# Substitutions in a minibinder against ribonuclease H

The target is ribonuclease H from Littorina saxatilis.

Target sequence: MSDTSKKALTLAMIADHYPEEAWIHAYTDGSATGVVRDGGAGVLVRYPEGEAQTASIPTGLHCTNYNAEVQALKTAATIVEGSDHECPQVVFLTDAMSALQALSSNKETELNNALQQVAQNRRVVLQWVPAHCDIAGNEAADKLAKEGASKEQFTSQLQYKGKKKDNNQKQEENQSGER

Starting minibinder sequence: MRILDIEVTPQRDPETGYVELSTNFAFDRPISFTEFAARILELRRSDYYVGVVMYSDPRRLAVETLMPAEADEDDIERAADEQIAIVRRIAAEQ

The two are predicted to dock like this:
């Protein structure tokens, strides 16, 4: 089967498996652009019956693509958690290969906790989709991420602090009580 | 990390003919869902649709594979064996 036919089959199977009338669709994307690596997170959440929520936020100067992607997912999870919509299930759809590689290499306690909170009341599915599938929701999330990256930035340290606590190592729990 | 239970449930959708293959795992302790999901999806980037299901119980996880209508019993068995092998590999690394 050709790549084009496999792509079309994948899109049809996703649409059939997660019908918009029965699933919340959360589209996320992260962007880190420009010389100074301005970061942005874009989120589109679509509820059954046509409701939608969007977010377009800056993720900070010197942002990695990884940090922007994780922030987008956390933002989407927070939006869904805060929603009182009665839909019992949500699929998070992302085309980000960089997010897959980064998530497989790192522990993301805050993201796991956010998803776990959603999972208390809803079935949660993470579904990666091919990058070249022309999924309208993913394209909207990409535009929102780039828009977020163009906004006034702050220093992005939230995800970084969790992984760079060793920089405080001069101050680490000193084992001076060594036996 | 130990896998305590594996349930494999293939089901053919009567409207589309697609096979939904659900493989449910129970673990002896809570897992990191994002780490497992990312590794599963990275290692299973094939022609098949793959989703990873999170339950409210953090010791459980499901891998759902949607297979084309022409998938036969041998295809289904191979897909399930691959899912199990991937999850066993990840669990062994914990």
């Amino acid at each position: 089967m050709s790549d084009t036919s496999k792509k079309a089959l994948t899109l049809a199977m996703i649409a059939d498996h997660y019908p918009e009338e029965a699933w919340i669709h959360a589209y996320t994307d992260g962007s880190a652009t420009g010389v100074v690596r301005d970061g942005g997170a874009g989120v589109l959440v679509r509820y059954p019956e046509g409701e939608a929520q969007t977010a377009s936020i800056p993720t900070g100067l010197h942002c990695t693509n990884y940090n922007a992607e994780v922030q987008a997912l956390k933002t989407a999870a927070t939006i869904v958690e805060g929603s009182d919509h009665e839909c019992p299930q949500v699929v998070f759809l992302t085309d980000a290969m960089s997010a897959l590689q980064a998530l497989s290499s790192n522990k993301e306690t805050e993201l796991n906790n956010a998803l776990q909170q959603v999972a208390q009341n809803r079935r949660v599915v993470l579904q990666w989709v091919p990058a070249h599938c022309d999924i309208a929701g993913n394209e909207a999330a990409d535009k929102l991420a780039k828009e977020g990256a163009s906004k006034e930035q702050f220093t992005s340290q939230l995800q970084y602090k969790g992984k760079k606590k060793d920089n405080n190592q001069k101050q680490e729990e000193n084992q001076s009580g060594e036996r | 990390m130990r896998i305590l239970d594996i349930e494999v449930t293939p089901q053919r959708d009567p409207e589309t003919g697609y096979v939904e293959l659900s493989t449910n795992f129970a673990f002896d302790r809570p897992i990191s869902f994002t780490e497992f999901a990312a590794r599963i999806l990275e290692l299973r980037r094939s022609d098949y649709y793959v989703g990873v299901v999170m339950y409210s119980d953090p010791r459980r996880l499901a891998v759902e594979t949607l297979m084309p209508a022409e998938a036969d019993e041998d295809d289904i068995e191979r897909a399930a064996d691959e899912q199990i092998a991937i999850v066993r590999r990840i669990a062994a690394e914990q």

All structures and outcomes described here are computational predictions of how well the interface forms, and none has been tested by experiment.

(1) The substitution p.Thr34Val alters the binder's first helix, where Thr34 lies against target Leu111 and Asn112 and hydrogen-bonds to Asn112 through both side chain and backbone. It is predicted to stabilize the complex, and the variant becomes the current lead. Val34 gives up the side-chain hydrogen bond, keeps the other contacts and also reaches target Leu103. A methyl group probably suits this leucine-rich patch better than a hydroxyl does.

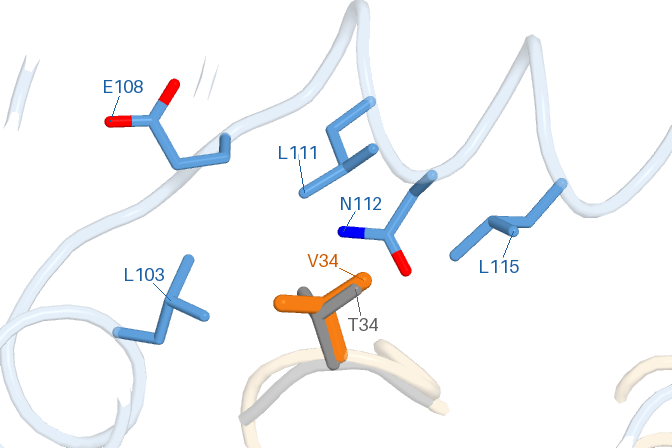
The p.Thr34Val site with target Leu103, Leu111 and Asn112, showing the old side chain in gray, the new one in orange and target residues in blue. The close-ups each come from a single predicted structure, whose polar contacts are dashed; the text counts only contacts that most of the models share.

(2) In the binder's third strand, p.Met54Ser replaces a methionine that touches target Leu115, Gln116, Ala119 and Val124 and pairs with the Val124 backbone. The change is computed to be strongly unfavorable. Ser54 retains the pairing and adds a hydrogen bond to the same backbone, but the methionine's packing disappears, and binder residues 33 and 34 lose their backbone bonds to target Asn112. A small polar group apparently cannot replace that buried nonpolar surface.

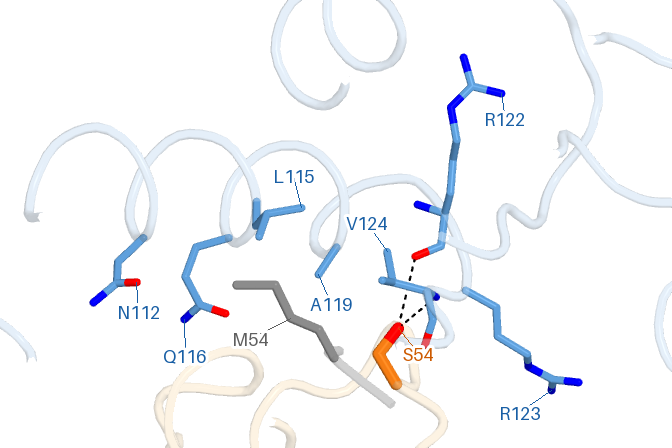
Binder p.Met54Ser among target Leu115, Gln116, Ala119 and Val124.

(3) This variant combines p.Arg39Ser, at a first-helix position touching target Ser104, with p.Leu66Met, at a fourth-strand position resting against target Met13 and His17. Predicted stability is essentially unchanged, and the current lead is retained. Ser39 only grazes Ser104, which binder Glu35 now contacts, while Met66 keeps both of the leucine's partners. The exchange of one hydrophobic side chain for another seems to be tolerated here.

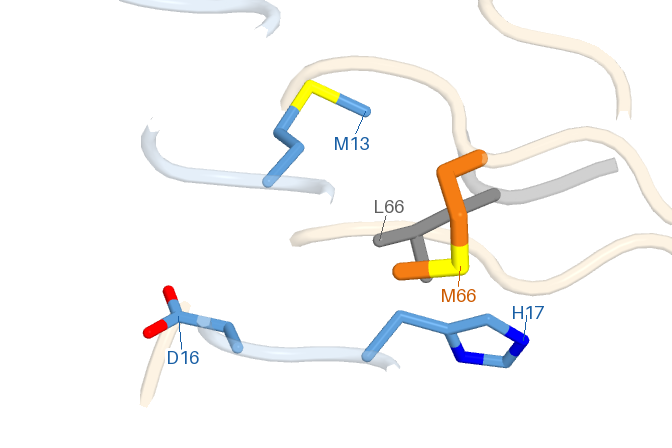
Binder p.Leu66Met beside target Met13, Asp16 and His17.

(4) With p.Met54Arg, arginine takes the place of the binder methionine lodged among target Leu115, Gln116, Ala119 and Val124. The substitution is predicted to destabilize the complex greatly. No reliable bound arrangement emerges, so new contacts cannot be assigned. Together with the serine variant, the result suggests that this site needs nonpolar bulk, which a long but charged side chain supplies poorly.

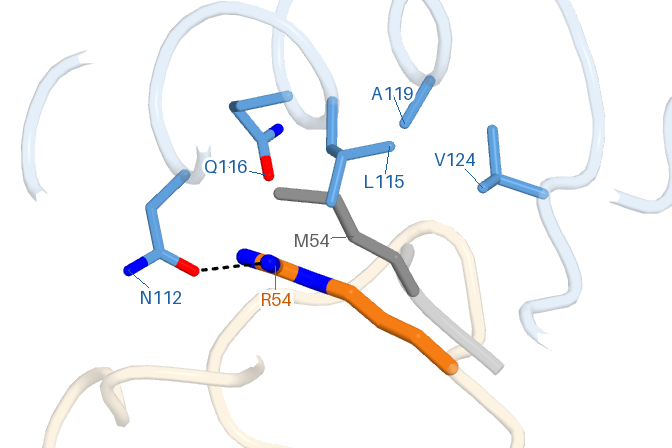
The p.Met54Arg site with target Leu115, Gln116, Ala119 and Val124.

(5) The substitutions p.Tyr18Asn and p.Val50Leu affect the binder's second and third strands, where Tyr18 brushes target Asp16 and the Val50 backbone hydrogen-bonds to target Gln127. The pair is computed to be favorable, and both are carried forward. Asn18 makes marginal contact with target Met13, and Leu50 keeps the backbone bond. Farther away, binder Ser32 gains a hydrogen bond to target Glu108, binder Glu35 approaches that like charge, and binder Ala38 trades target Leu103 and Ser104 for Gln101. These contacts do not clearly explain the gain, and neither substitution can be credited alone.

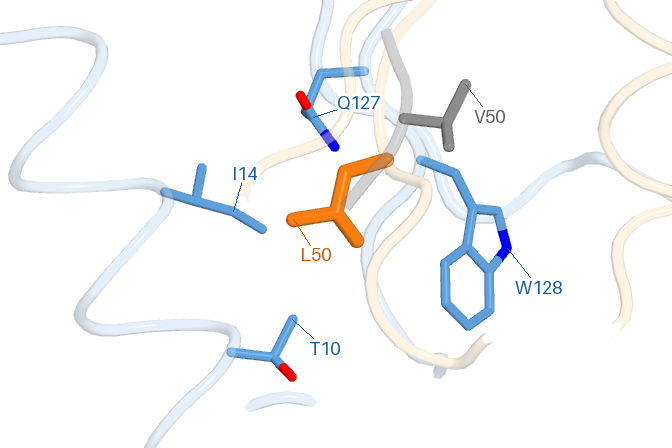
Binder p.Val50Leu near target Thr10, Ile14, Gln127 and Trp128.

(6) In the loop after the binder's third strand, p.Ser56Phe changes a residue whose backbone hydrogen-bonds to target Gln116. A large destabilization of the complex is predicted. Phe56 keeps that bond and lies against target Ala119 and Gln120, yet binder Glu20 and Glu64 lose their hydrogen bonds to target His17. Accommodating the ring may shift the binder at the expense of another part of the interface.

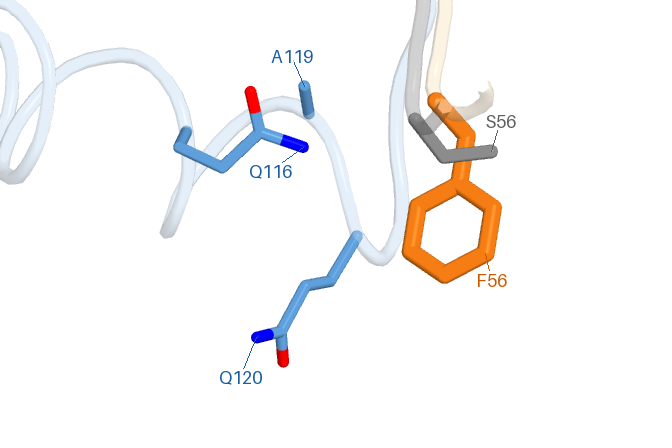
Binder p.Ser56Phe alongside target Gln116, Ala119 and Gln120.

(7) Here p.Leu50Val, at the position whose backbone bonds to target Gln127, accompanies p.Gln83Met, at a second-helix position without persistent target contact. The computed effect is neutral, so the current lead stands. Val50 preserves the bond, Met83 remains unengaged, and the binder's first helix regains contact with target Leu103 and Ser104. A bond made through the backbone plausibly works with either side chain at position 50.

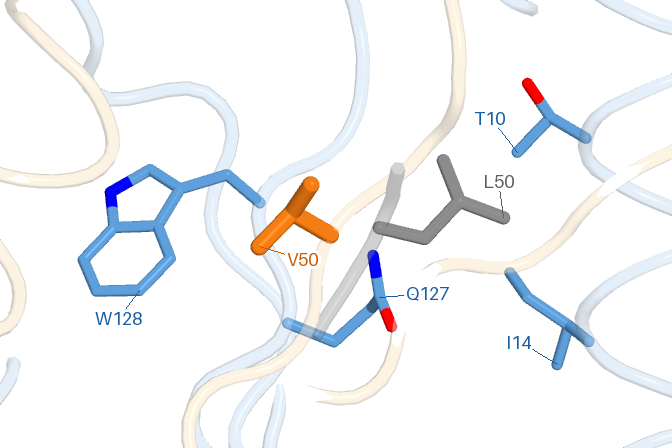
The p.Leu50Val site with target Thr10, Ile14, Gln127 and Trp128.

(8) The next variant carries p.Phe33Val and p.Tyr49His. In the binder's first helix, Phe33 touches target Leu115 and Leu126 and makes a backbone hydrogen bond to Asn112, whereas the loop residue Tyr49 has no lasting target partner. Together the substitutions are predicted to stabilize the complex, and both enter the current lead. Val33 keeps only the backbone bond, and His49 meets target Thr10. Binder Ser56 gains a backbone bond to target Gln120, and binder Leu66 reaches target Ile14. A smaller residue at 33 may let the surfaces settle differently, although this variant cannot separate the two effects.

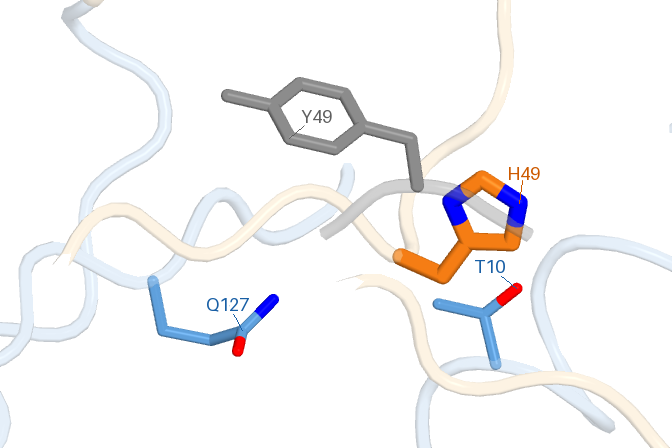
Binder p.Tyr49His with target Thr10 and Gln127.

(9) The substitution p.Glu20Ser replaces a second-strand glutamate that touches and hydrogen-bonds to target His17, while p.Glu70Asp shortens a binder loop residue with no regular target contact. Little changes in predicted stability, and neither is kept. Ser20 scarcely reaches His17, and Asp70 finds no partner. The glutamate's hydrogen bond thus appears to be worth little, perhaps because water competes for it.

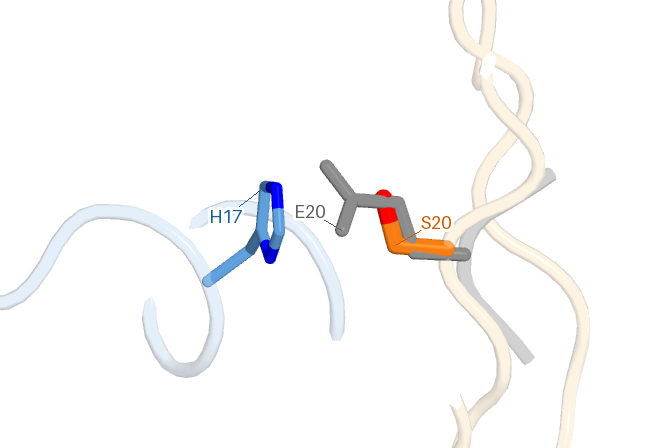
Binder p.Glu20Ser opposite target His17.

(10) The pair p.Asn18Tyr and p.Leu50Val restores two starting residues. Binder Asn18 now touches target Met13, and the Leu50 backbone bonds to target Gln127 and Trp128. The variant is computed to be neither favorable nor unfavorable and is not adopted. Tyr18 spreads over target Leu9, Met13 and Asp16, while Val50 loses the Trp128 bond. These effects may cancel, and the earlier advantage of Asn18 with Leu50 seems to depend on the surrounding sequence.

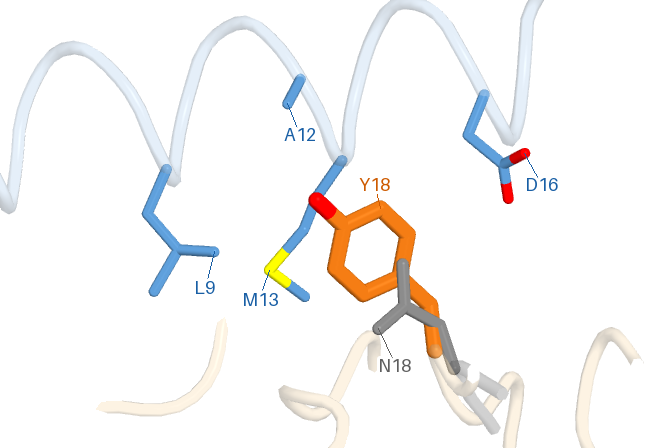
The p.Asn18Tyr site with target Leu9, Ala12, Met13 and Asp16.

(11) In the binder's first helix, p.Leu41Gly replaces a leucine in contact with target Met97 and Trp128, and p.Arg45Lys changes a nearby loop residue that has no consistent partner. This combination is predicted to destabilize the complex. Neither new residue engages the target, and binder Leu50 loses its backbone pairing with Trp128. Glycine is the likelier cause, since it removes hydrophobic surface and tends to weaken helices, but its effect is not isolated.

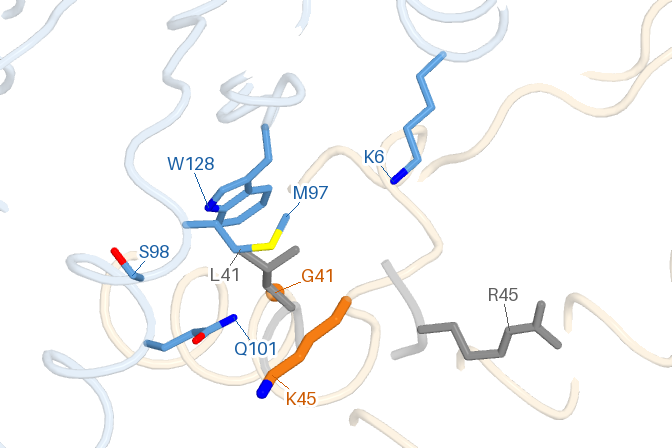
Binder p.Leu41Gly and p.Arg45Lys with target Met97, Gln101 and Trp128.

(12) This variant joins p.Glu20Ala, at the glutamate bonded to target His17, with p.Leu50Val, at the leucine whose backbone bonds to target Gln127 and Trp128. The complex is predicted to be about as stable as before, leaving the current lead in place. Ala20 hardly touches His17, which gains a hydrogen bond from binder Glu64, and Val50 keeps the backbone bonds. Both positions again appear permissive.

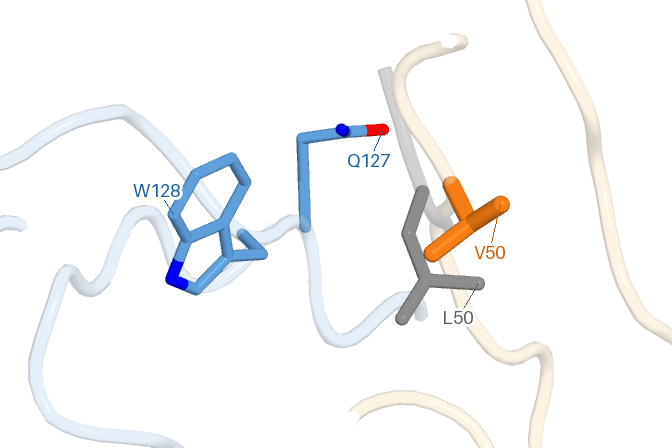
Binder p.Leu50Val next to target Gln127 and Trp128.

(13) The substitutions p.Ala38Phe and p.Tyr55Leu are made together. Binder Ala38, in the first helix, sits against target Leu100 with a backbone bond to Gln101, and the backbone of binder loop residue Tyr55 bonds to target Gln116. The computed result is highly unfavorable. Phe38 contacts target Tyr66 and Ala99 instead, binder Leu41 moves from target Met97 to Ala96, and Leu55 keeps its bond. The ring may be too large for the close approach of the helices, though loss of the tyrosine could also matter.

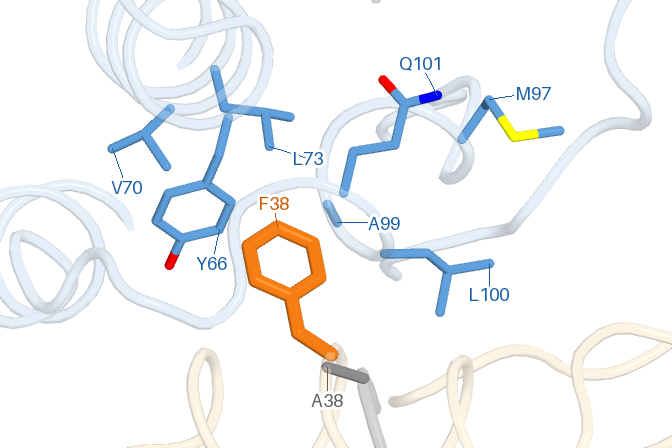
The p.Ala38Phe site with target Tyr66, Met97, Ala99, Leu100 and Gln101.

(14) Two binder valines are enlarged by p.Val33Leu and p.Val52Phe. Both interact through their backbones, Val33 with target Asn112 and the third-strand Val52 with target Leu126. No appreciable change in stability is predicted, and the current lead is kept. The bonds persist and both new side chains touch Leu126, but binder Ser56 loses its bond to target Gln120, and binder Leu66 parts from target Ile14. The added packing may be offset by these losses.

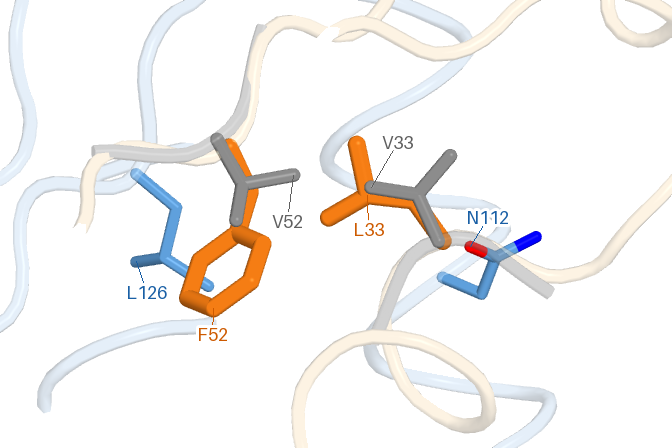
Binder p.Val33Leu and p.Val52Phe with target Asn112 and Leu126.

(15) On its own, p.Val33Phe returns the starting residue to a position where valine makes only a backbone bond to target Asn112. The reversion is computed to be unfavorable. Phe33 regains target Leu115 and Leu126, while binder Tyr55 and Ser56 lose backbone bonds to target Gln116 and Gln120, respectively. This supports a contribution from Val33 in variant 8, possibly because the aromatic ring prevents that loop from seating closely.

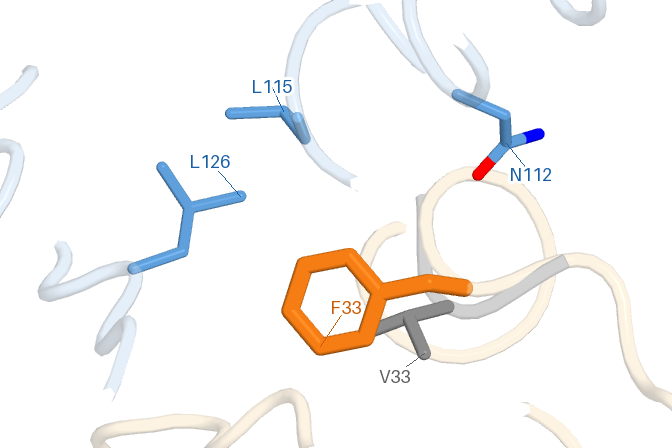
Binder p.Val33Phe among target Asn112, Leu115 and Leu126.

(16) The substitution p.Pro58Leu changes a binder loop proline that only skims target Gln116. It is predicted to destabilize the complex severely. Leu58 makes fuller contact with Gln116, but the backbone bonds from binder Tyr55 to Gln116 and from binder Ser56 to target Gln120 are lost. Proline's restricted backbone probably holds the loop in the shape that these bonds require.

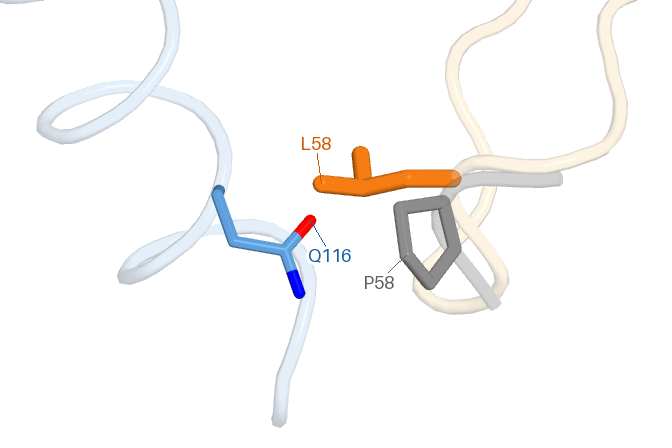
Binder p.Pro58Leu beside target Gln116.

The best design in the series is variant 8, which carries p.Tyr18Asn, p.Phe33Val, p.Thr34Val, p.Tyr49His and p.Val50Leu. Its interface is modelled with confidence, and its complex is predicted to be far more stable than that of the starting design.

Final minibinder sequence: MRILDIEVTPQRDPETGNVELSTNFAFDRPISVVEFAARILELRRSDYHLGVVMYSDPRRLAVETLMPAEADEDDIERAADEQIAIVRRIAAEQ

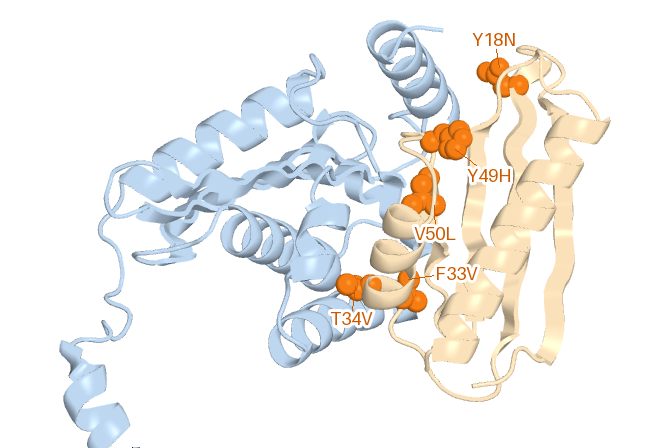
The whole final complex, with the target in pale blue, the binder in pale orange and side chains that differ from the start as orange spheres.

For this target, the predictions favor a binder that pairs a strand, through the backbones of residues 50, 52 and 54, with target Trp128, Leu126 and Val124, and lays a helix against the target surface from Met97 to Asn112. Binder position 54 needs nonpolar bulk, with methionine far ahead of serine or arginine. On the binder helix, valine is preferred to threonine at 34 and to phenylalanine at 33. Evidence from paired substitutions also supports a small alanine at 38 and a hydrophobic leucine at 41. The loop facing target Gln116 and Gln120 does best with Ser56 and Pro58.

Binder positions 18, 20 and 66, which face the target helix bearing Met13 and His17, appear more tolerant, and position 50 accepts valine or leucine. The predictions argue against polar or charged residues at 54, phenylalanine at 33, 56 and probably 38, leucine at 58, and probably glycine at 41. Extra local contact from a larger side chain brings no predicted benefit in these variants when hydrogen bonds elsewhere in the interface are given up to accommodate it.